The surface to be covered here offered no deep greasy pocket. It was a shallow patch of small side chains and exposed backbone, ringed by charges of both signs, so a binder had to satisfy polar backbone groups, pair its charges with the right partners and still find enough nonpolar contact to hold on. The target was a cupin domain-containing protein from Azovibrio restrictus, a member of a family built on a β-barrel fold.

Target: MTAIIHFSTAQAEASLDHPRPERLLSAHNPARLTRNFYTHASGALSAGEWCCEPGRWRIAFAAGKAEYFHVLEGRLSIADESGLAVHFRAGEGGVIPAGFTGVFTVHEAVRKHYVVFELGDAQ

The binder was a minibinder of 64 residues whose two helices, joined by a short loop, faced the target.

Starting design: QSPSEEAKEDFERKLRDFKRVRRNFIRALEEGYDMTLGEAKNKVELLKRMAKELKEMAEELAKQ

Predicted structure:
Amino acid sequence: MTAIIHFSTAQAEASLDHPRPERLLSAHNPARLTRNFYTHASGALSAGEWCCEPGRWRIAFAAGKAEYFHVLEGRLSIADESGLAVHFRAGEGGVIPAGFTGVFTVHEAVRKHYVVFELGDAQ
Amino acid sequence: QSPSEEAKEDFERKLRDFKRVRRNFIRALEEGYDMTLGEAKNKVELLKRMAKELKEMAEELAKQ
């Protein structure tokens, strides 16, 4: 049975993790908490909520992975390899495009909603 | 298109989805692409469901 999912009332296991130490750029290794509320049957799309303590680390997205997000609380920035940083606070959203490599910084503890698209070839 | 041809196309589509999810998972592990623990757990659970579905589809196709 297919039902509408409301992120505020839905149940999802909270998964705790941290950036890999070899990618960490801040002194404190921030805790990250993910609640994934939906995954499409094809596996191409998932959606949920993410929380993260202040911290800074390198990110790398696979060529077929992109993420839309909307910040609900806190402040973050994402910088590309040239050092150009784009900043986001509560009420703002953006896209991390496929294949992106750069630096993710959480300035004030973040809560965001996300949608991840993971497309690619079947070969 | 006949029901038999449609069923084969459904199987092939599900198999392609399975292969893509598996490859994306393995590549992320090997190349160090971003994947949270929650995302990894969800991918494993999805692959398990897909495998069960593919088995059921194959059994139905074998009856034809």

Every structure described here was computed, and every verdict on binding is a prediction resting on how well a modelled interface scored; nothing was measured.

In the starting model, the binder's Arg20, on the first helix, used its side chain to hydrogen-bond the target's backbone at Ser42 and Glu118. In the loop, the binder's Asp34 formed a salt bridge with the target's Arg23 and bonded to the backbone of Ala60, while Tyr33 lay against Ala60, Phe61 and Ala62. On the second helix, Glu39 paired with the target's Lys65, Lys41 with Glu13 and Lys43 with Glu118. This design was the first incumbent.

The first mutant carried asparagine 42 to histidine, and with it the binder was predicted to underperform the incumbent. Residue 42 sits on the second helix, where asparagine had rested against the target's Asn36. Histidine turned instead to Thr39, touching it and forming a hydrogen bond. That looks like a fair exchange, so the contacts do not explain the loss. The incumbent stayed.

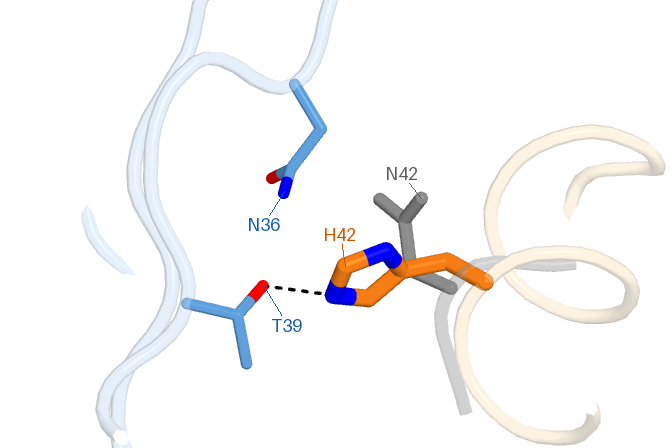
Asparagine 42 (gray) and its histidine replacement (orange) on the binder, near the target's Asn36 and Thr39 (blue). Here and below, any dashes link polar atoms that lie close in one sampled model; only those that persist from model to model count as bonds in the text.

Flag on asparagine 24 to phenylalanine: a possible no-op for affinity, as predicted. On the first helix, asparagine had touched only the target's Glu118. Phenylalanine spread over Ala62, Gly64, Glu118, Leu119, Gly120 and Ala122, and the binder's Val21 gained contact with Gly43, while Arg20 lost its contact with Gly120. The ring suited the small nonpolar residues but also lay against a charged glutamate, which may have limited its value. The incumbent was kept.

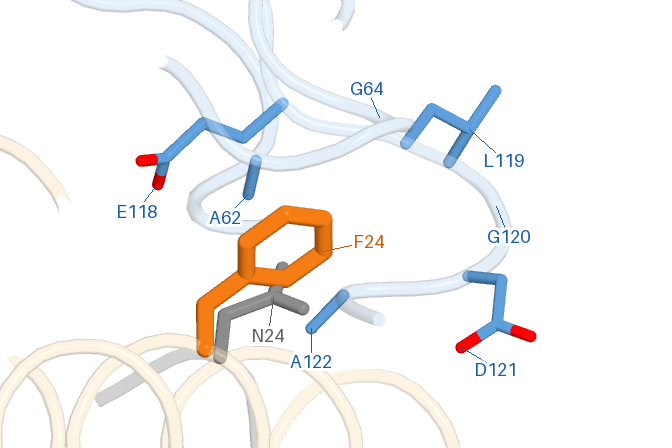
Asparagine 24 to phenylalanine, with the target's Ala62, Gly64, Glu118, Leu119, Gly120, Asp121 and Ala122.

Arginine 20 to tryptophan, glutamate 31 to aspartate and glycine 32 to valine, taken together against the target, were predicted to be strongly unfavorable. The model no longer placed this mutant reliably, so no new contacts can be read. What was at stake is clearer: Arg20's side-chain hydrogen bonds to the backbone of Ser42 and Glu118, and a hydrogen bond from the backbone of Gly32 to the target's Arg23. Glu31 had made only marginal contact with that same arginine. Tryptophan cannot replace arginine's charge or its several hydrogen bonds, a likely part of the problem, but the three mutations cannot be separated. The incumbent stood.

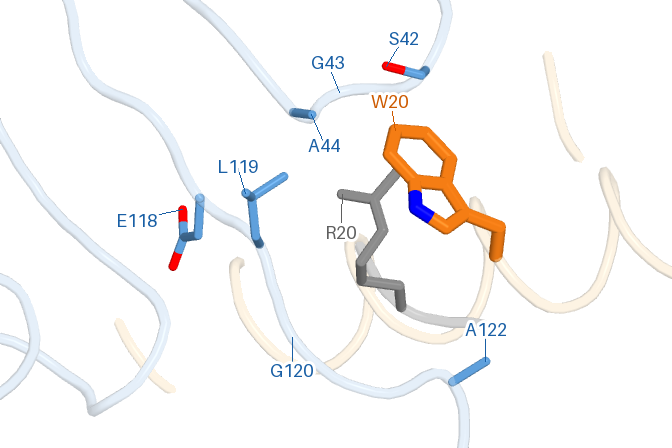
Arginine 20 to tryptophan, with the mutant laid onto the earlier design's pose, near the target's Ser42, Gly43, Ala44, Glu118, Leu119, Gly120 and Ala122.

Relative to the incumbent, phenylalanine 11 to tyrosine made the binder a better binder of the target, by prediction. Residue 11, on the first helix, had no steady contact with the target before or after, so the interface offers no explanation. The mutant became the new incumbent, and tyrosine 11 was carried forward.

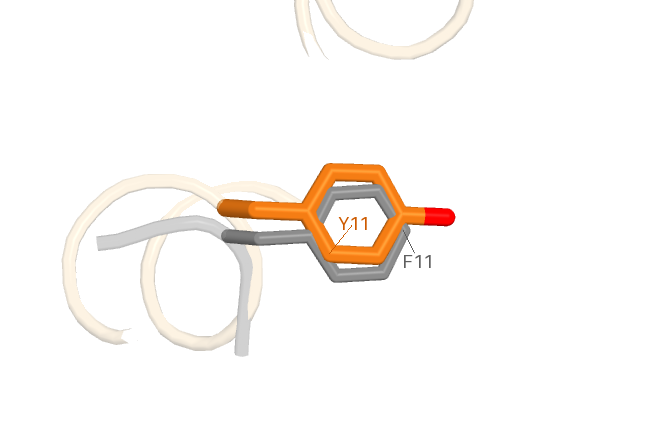
Phenylalanine 11 to tyrosine, with no target residue close enough to be drawn.

Asparagine 24 to phenylalanine was then introduced into this new background, and the predicted verdict for binding was no change. The ring again reached Ala62, Gly64, Glu118 and Leu119 on the target, while Arg20 gave up Gly120 and Asp34 gave up its packing against Ala60. Those small losses may have offset the added nonpolar contact. Asparagine remained in the incumbent.

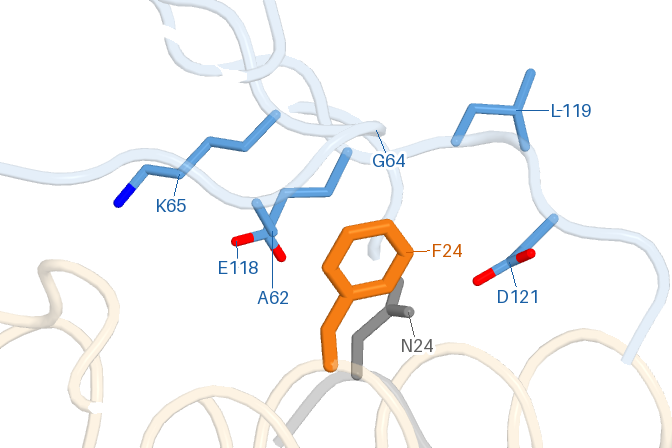
Asparagine 24 to phenylalanine in the tyrosine 11 background, with the target's Ala62, Gly64, Lys65, Glu118, Leu119 and Asp121.

With tyrosine 33 to phenylalanine, the binder's affinity for the target was predicted to hold steady. Both side chains, in the loop, packed against Ala60, Phe61 and Ala62. The two differ by one hydroxyl, which apparently contributed little; the aromatic ring was common to both. Tyrosine was retained.

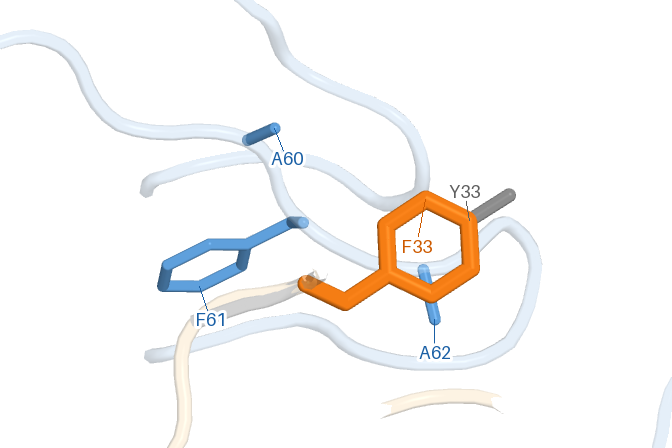
Tyrosine 33 to phenylalanine, against the target's Ala60, Phe61 and Ala62.

The next mutant combined arginine 20 to glutamate, aspartate 34 to threonine and leucine 46 to phenylalanine, and was predicted to underperform the incumbent by a wide margin. Again the model gave no dependable placement. Before the change, Arg20 and Asp34 had held the target's backbone, Asp34 had also paired with Arg23, and Leu46 had only grazed Thr39, Ala41 and Gly43. Glutamate at 20 would bring negative charge toward the target's Glu118, and threonine cannot form the salt bridge to Arg23. Either could have hurt, though the trio does not show which did. The incumbent was unchanged.

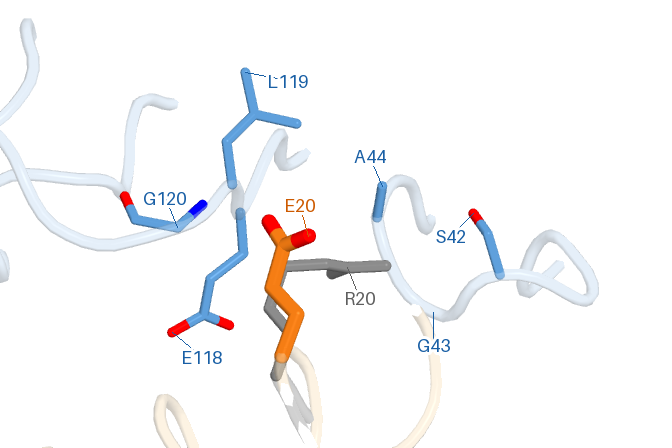
Arginine 20 to glutamate, with the mutant laid onto the earlier design's pose, near the target's Ser42, Gly43, Ala44, Glu118, Leu119 and Gly120.

Flag on alanine 28 to isoleucine: a possible affinity loss, and a large one by prediction. Alanine, late in the first helix, had only grazed the target's Arg20, and the isoleucine mutant had no reliable placement. A bulkier side chain may not have fitted where the helix ran close to the target. Alanine stayed.

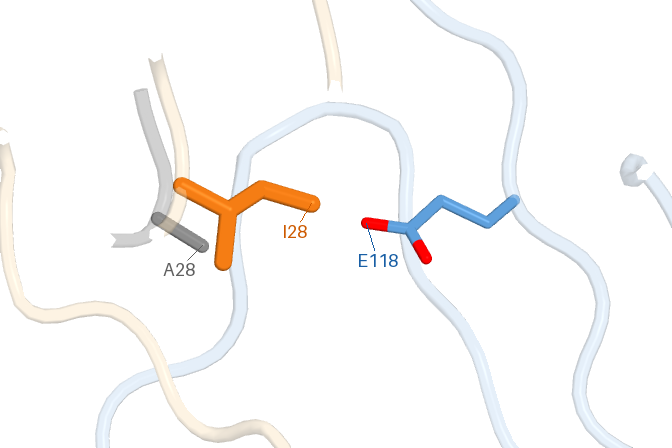
Alanine 28 to isoleucine, near the target's Glu118.

Glycine 32 to proline, leucine 37 to glutamine and leucine 46 to threonine, set together against the target, were predicted to be unfavorable. Proline touched Ala60 but lost the backbone hydrogen bond to Arg23. Glutamine kept leucine's contacts with the target's Asp17, and threonine 46 lost its light touch on Ala41. Elsewhere, Lys14 gained a hydrogen bond to the backbone of Ala41, while Asp34 lost its backbone pairing with Ala60 and its packing there and on Ile59. The disturbed loop is a plausible cause, but the mutations were not isolated. None was kept.

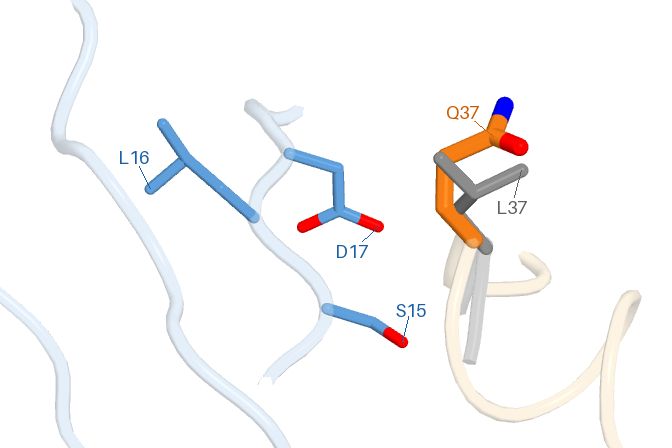
Leucine 37 to glutamine, near the target's Ser15, Leu16 and Asp17.

Relative to the incumbent, asparagine 24 to phenylalanine, arginine 27 to leucine and glutamate 45 to lysine together made a better binder of the target, by prediction. Phenylalanine covered Ala62, Gly64 and Glu118. Leucine 27 gave up arginine's salt bridge with Asp121 and found no steady contact. Lysine 45 formed a new salt bridge with the target's Glu13, which Lys41 also engaged, while the backbone of Gly38 lost a hydrogen bond to Ser15. Opposite charge at position 45 may have helped, but phenylalanine 24 had been neutral alone, and the credit cannot be divided. All three mutations were carried forward in the new incumbent.

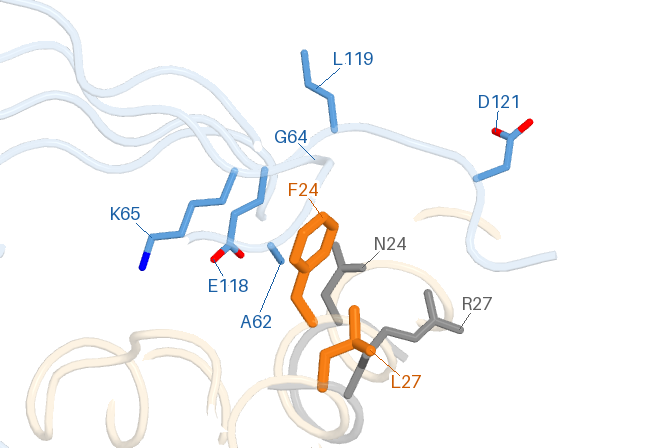
Asparagine 24 to phenylalanine and arginine 27 to leucine, with the target's Ala62, Gly64, Lys65, Glu118, Leu119 and Asp121.

Glycine 38 to alanine was introduced next, and the predicted verdict for binding was improvement. Near the start of the second helix, glycine had only brushed Ser15, whereas alanine packed against Thr34. Phe24 also gained contact with Lys65, and Val21 lost Gly43. Alanine's methyl group probably added a little contact, and alanine generally favors a helix more than glycine does. The mutant became the incumbent.

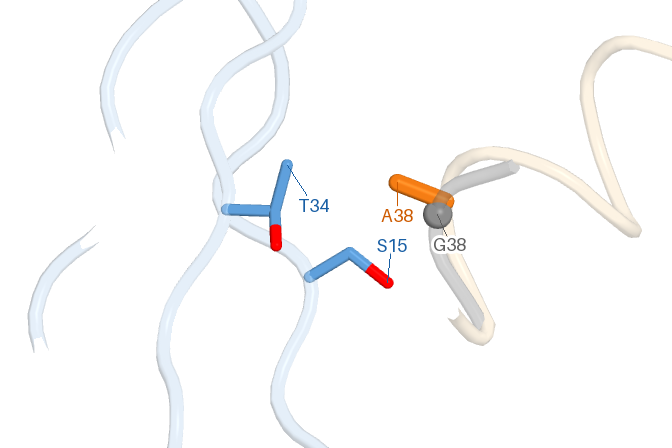
Glycine 38 to alanine, near the target's Ser15 and Thr34.

With leucine 37 to phenylalanine, the binder's affinity for the target was expected to hold steady. Both residues packed on the target's Asp17 and bonded to it through their backbone, and Lys41 gained a hydrogen bond to Ser15. The larger ring seems to have found nothing new to cover. Leucine was kept.

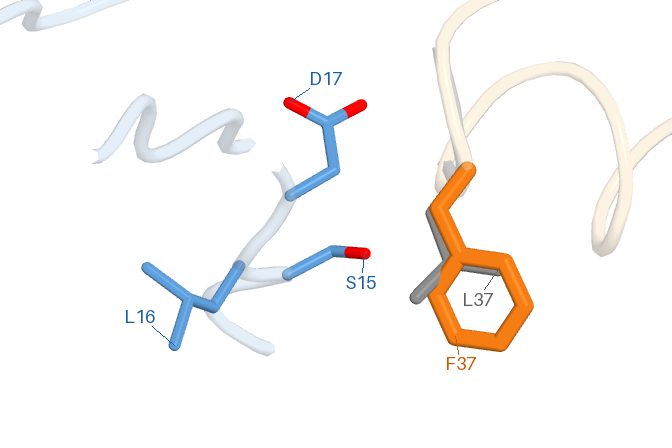
Leucine 37 to phenylalanine, near the target's Ser15, Leu16 and Asp17.

With alanine 28 to glutamate, the binder was predicted to underperform the incumbent severely. Alanine's backbone had hydrogen-bonded the target's Arg20; glutamate lost that and sat near Glu118, a like charge. The binder's Arg20 lost its hydrogen bonds to the backbone of Ser42 and Glu118, and its Asp17 lost Ser42. New contacts from Phe24 and Leu46 did not compensate. Repulsion between the two acids, added bulk, or both could account for the drop. Alanine stayed.

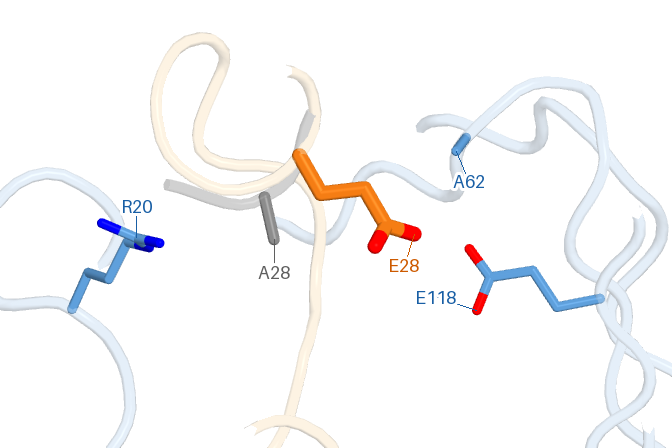
Alanine 28 to glutamate, near the target's Arg20, Ala62 and Glu118.

Flag on phenylalanine 24 to histidine, aspartate 34 to valine and leucine 46 to threonine: a possible affinity loss, again predicted to be large. Histidine kept only Gly64 and Glu118 of phenylalanine's wider footprint. Valine preserved the loop's packing and backbone bonds but lost the salt bridge with Arg23 and the side-chain bond to the backbone of Ala60. Threonine only grazed Thr39, where leucine had packed. Losing aspartate's charge is a likely contributor, though the mutations came together. The incumbent held.

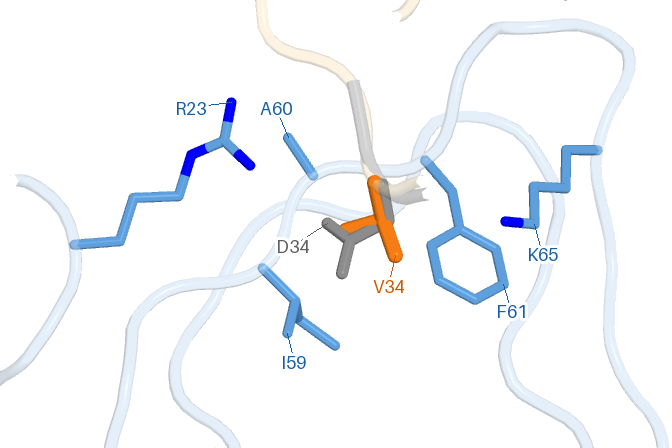
Aspartate 34 to valine, near the target's Arg23, Ile59, Ala60, Phe61 and Lys65.

Glycine 32 to glutamate against the target was predicted to be unfavorable. The backbone hydrogen bond to Arg23 survived, and the new side chain made no recorded contact of its own. Arg20 lost Gly120 and Phe24 lost Lys65, while Val21 regained Gly43. These shifts are too small to explain the result firmly. Glycine remained.

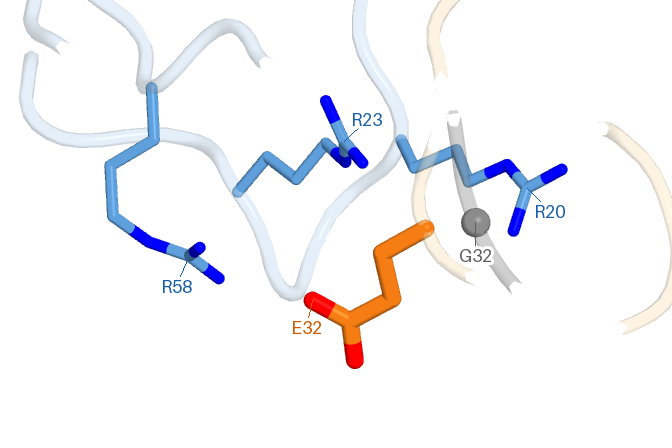
Glycine 32 to glutamate, near the target's Arg20, Arg23 and Arg58.

Relative to the incumbent, arginine 20 to lysine made a far poorer binder of the target, by prediction. Lysine formed a salt bridge with Asp121 but lost both hydrogen bonds to the backbone of Ser42 and Glu118, along with the packing on Ala44, Leu119 and Gly120. Phe24 also slipped off Ala62 and Gly64. Positive charge alone evidently could not stand in for arginine's broader hydrogen bonding. Arginine was kept.

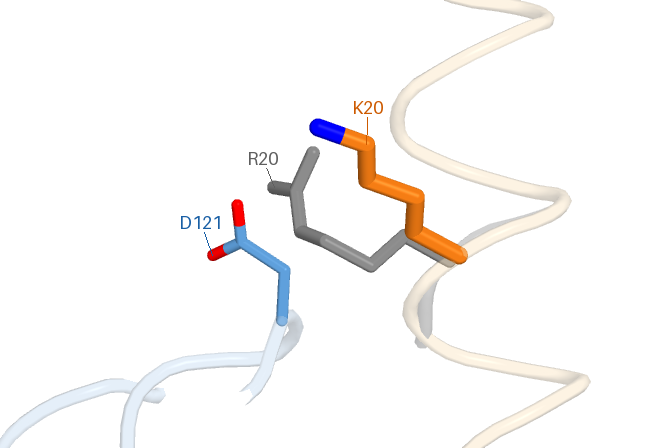
Arginine 20 to lysine, with the old binder laid onto the new pose, near the target's Asp121.

The best design was therefore the incumbent carrying tyrosine 11, phenylalanine 24, leucine 27, alanine 38 and lysine 45, predicted to be far better than the start.

Final design: QSPSEEAKEDYERKLRDFKRVRRFFILALEEGYDMTLAEAKNKVKLLKRMAKELKEMAEELAKQ

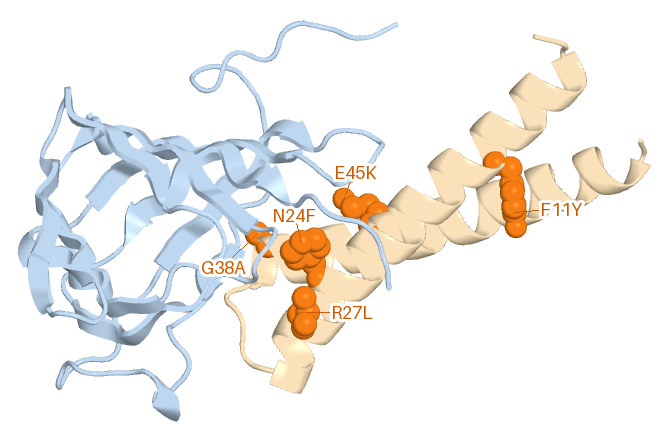
The whole final complex, with the target in pale blue, the binder in pale orange and the side chains that differ from the start as orange spheres.

For this target, the predictions favored a binder anchored by arginine at position 20, reaching the backbone of Ser42 and Glu118; lysine failed there alone, and tryptophan and glutamate failed in combinations. They also favored aspartate at 34, facing Arg23 and the backbone of Ala60, although its replacements were tested only alongside other mutations. Position 28 called for something small, since both isoleucine and glutamate were costly, and glycine was the safest choice at 32. An aromatic ring served at 33, with or without its hydroxyl. At 24, phenylalanine covered the small residues around Ala62 and Gly64, but was neutral alone and belonged to a gain only in company. Alanine suited 38, and leucine or phenylalanine served equally at 37. Lysine at 45, facing Glu13, was promising but not isolated, and the benefit of tyrosine 11 remained unexplained. The things to avoid were bulk or negative charge at 28, loss of arginine 20, and histidine at 42, even where a new contact looked attractive.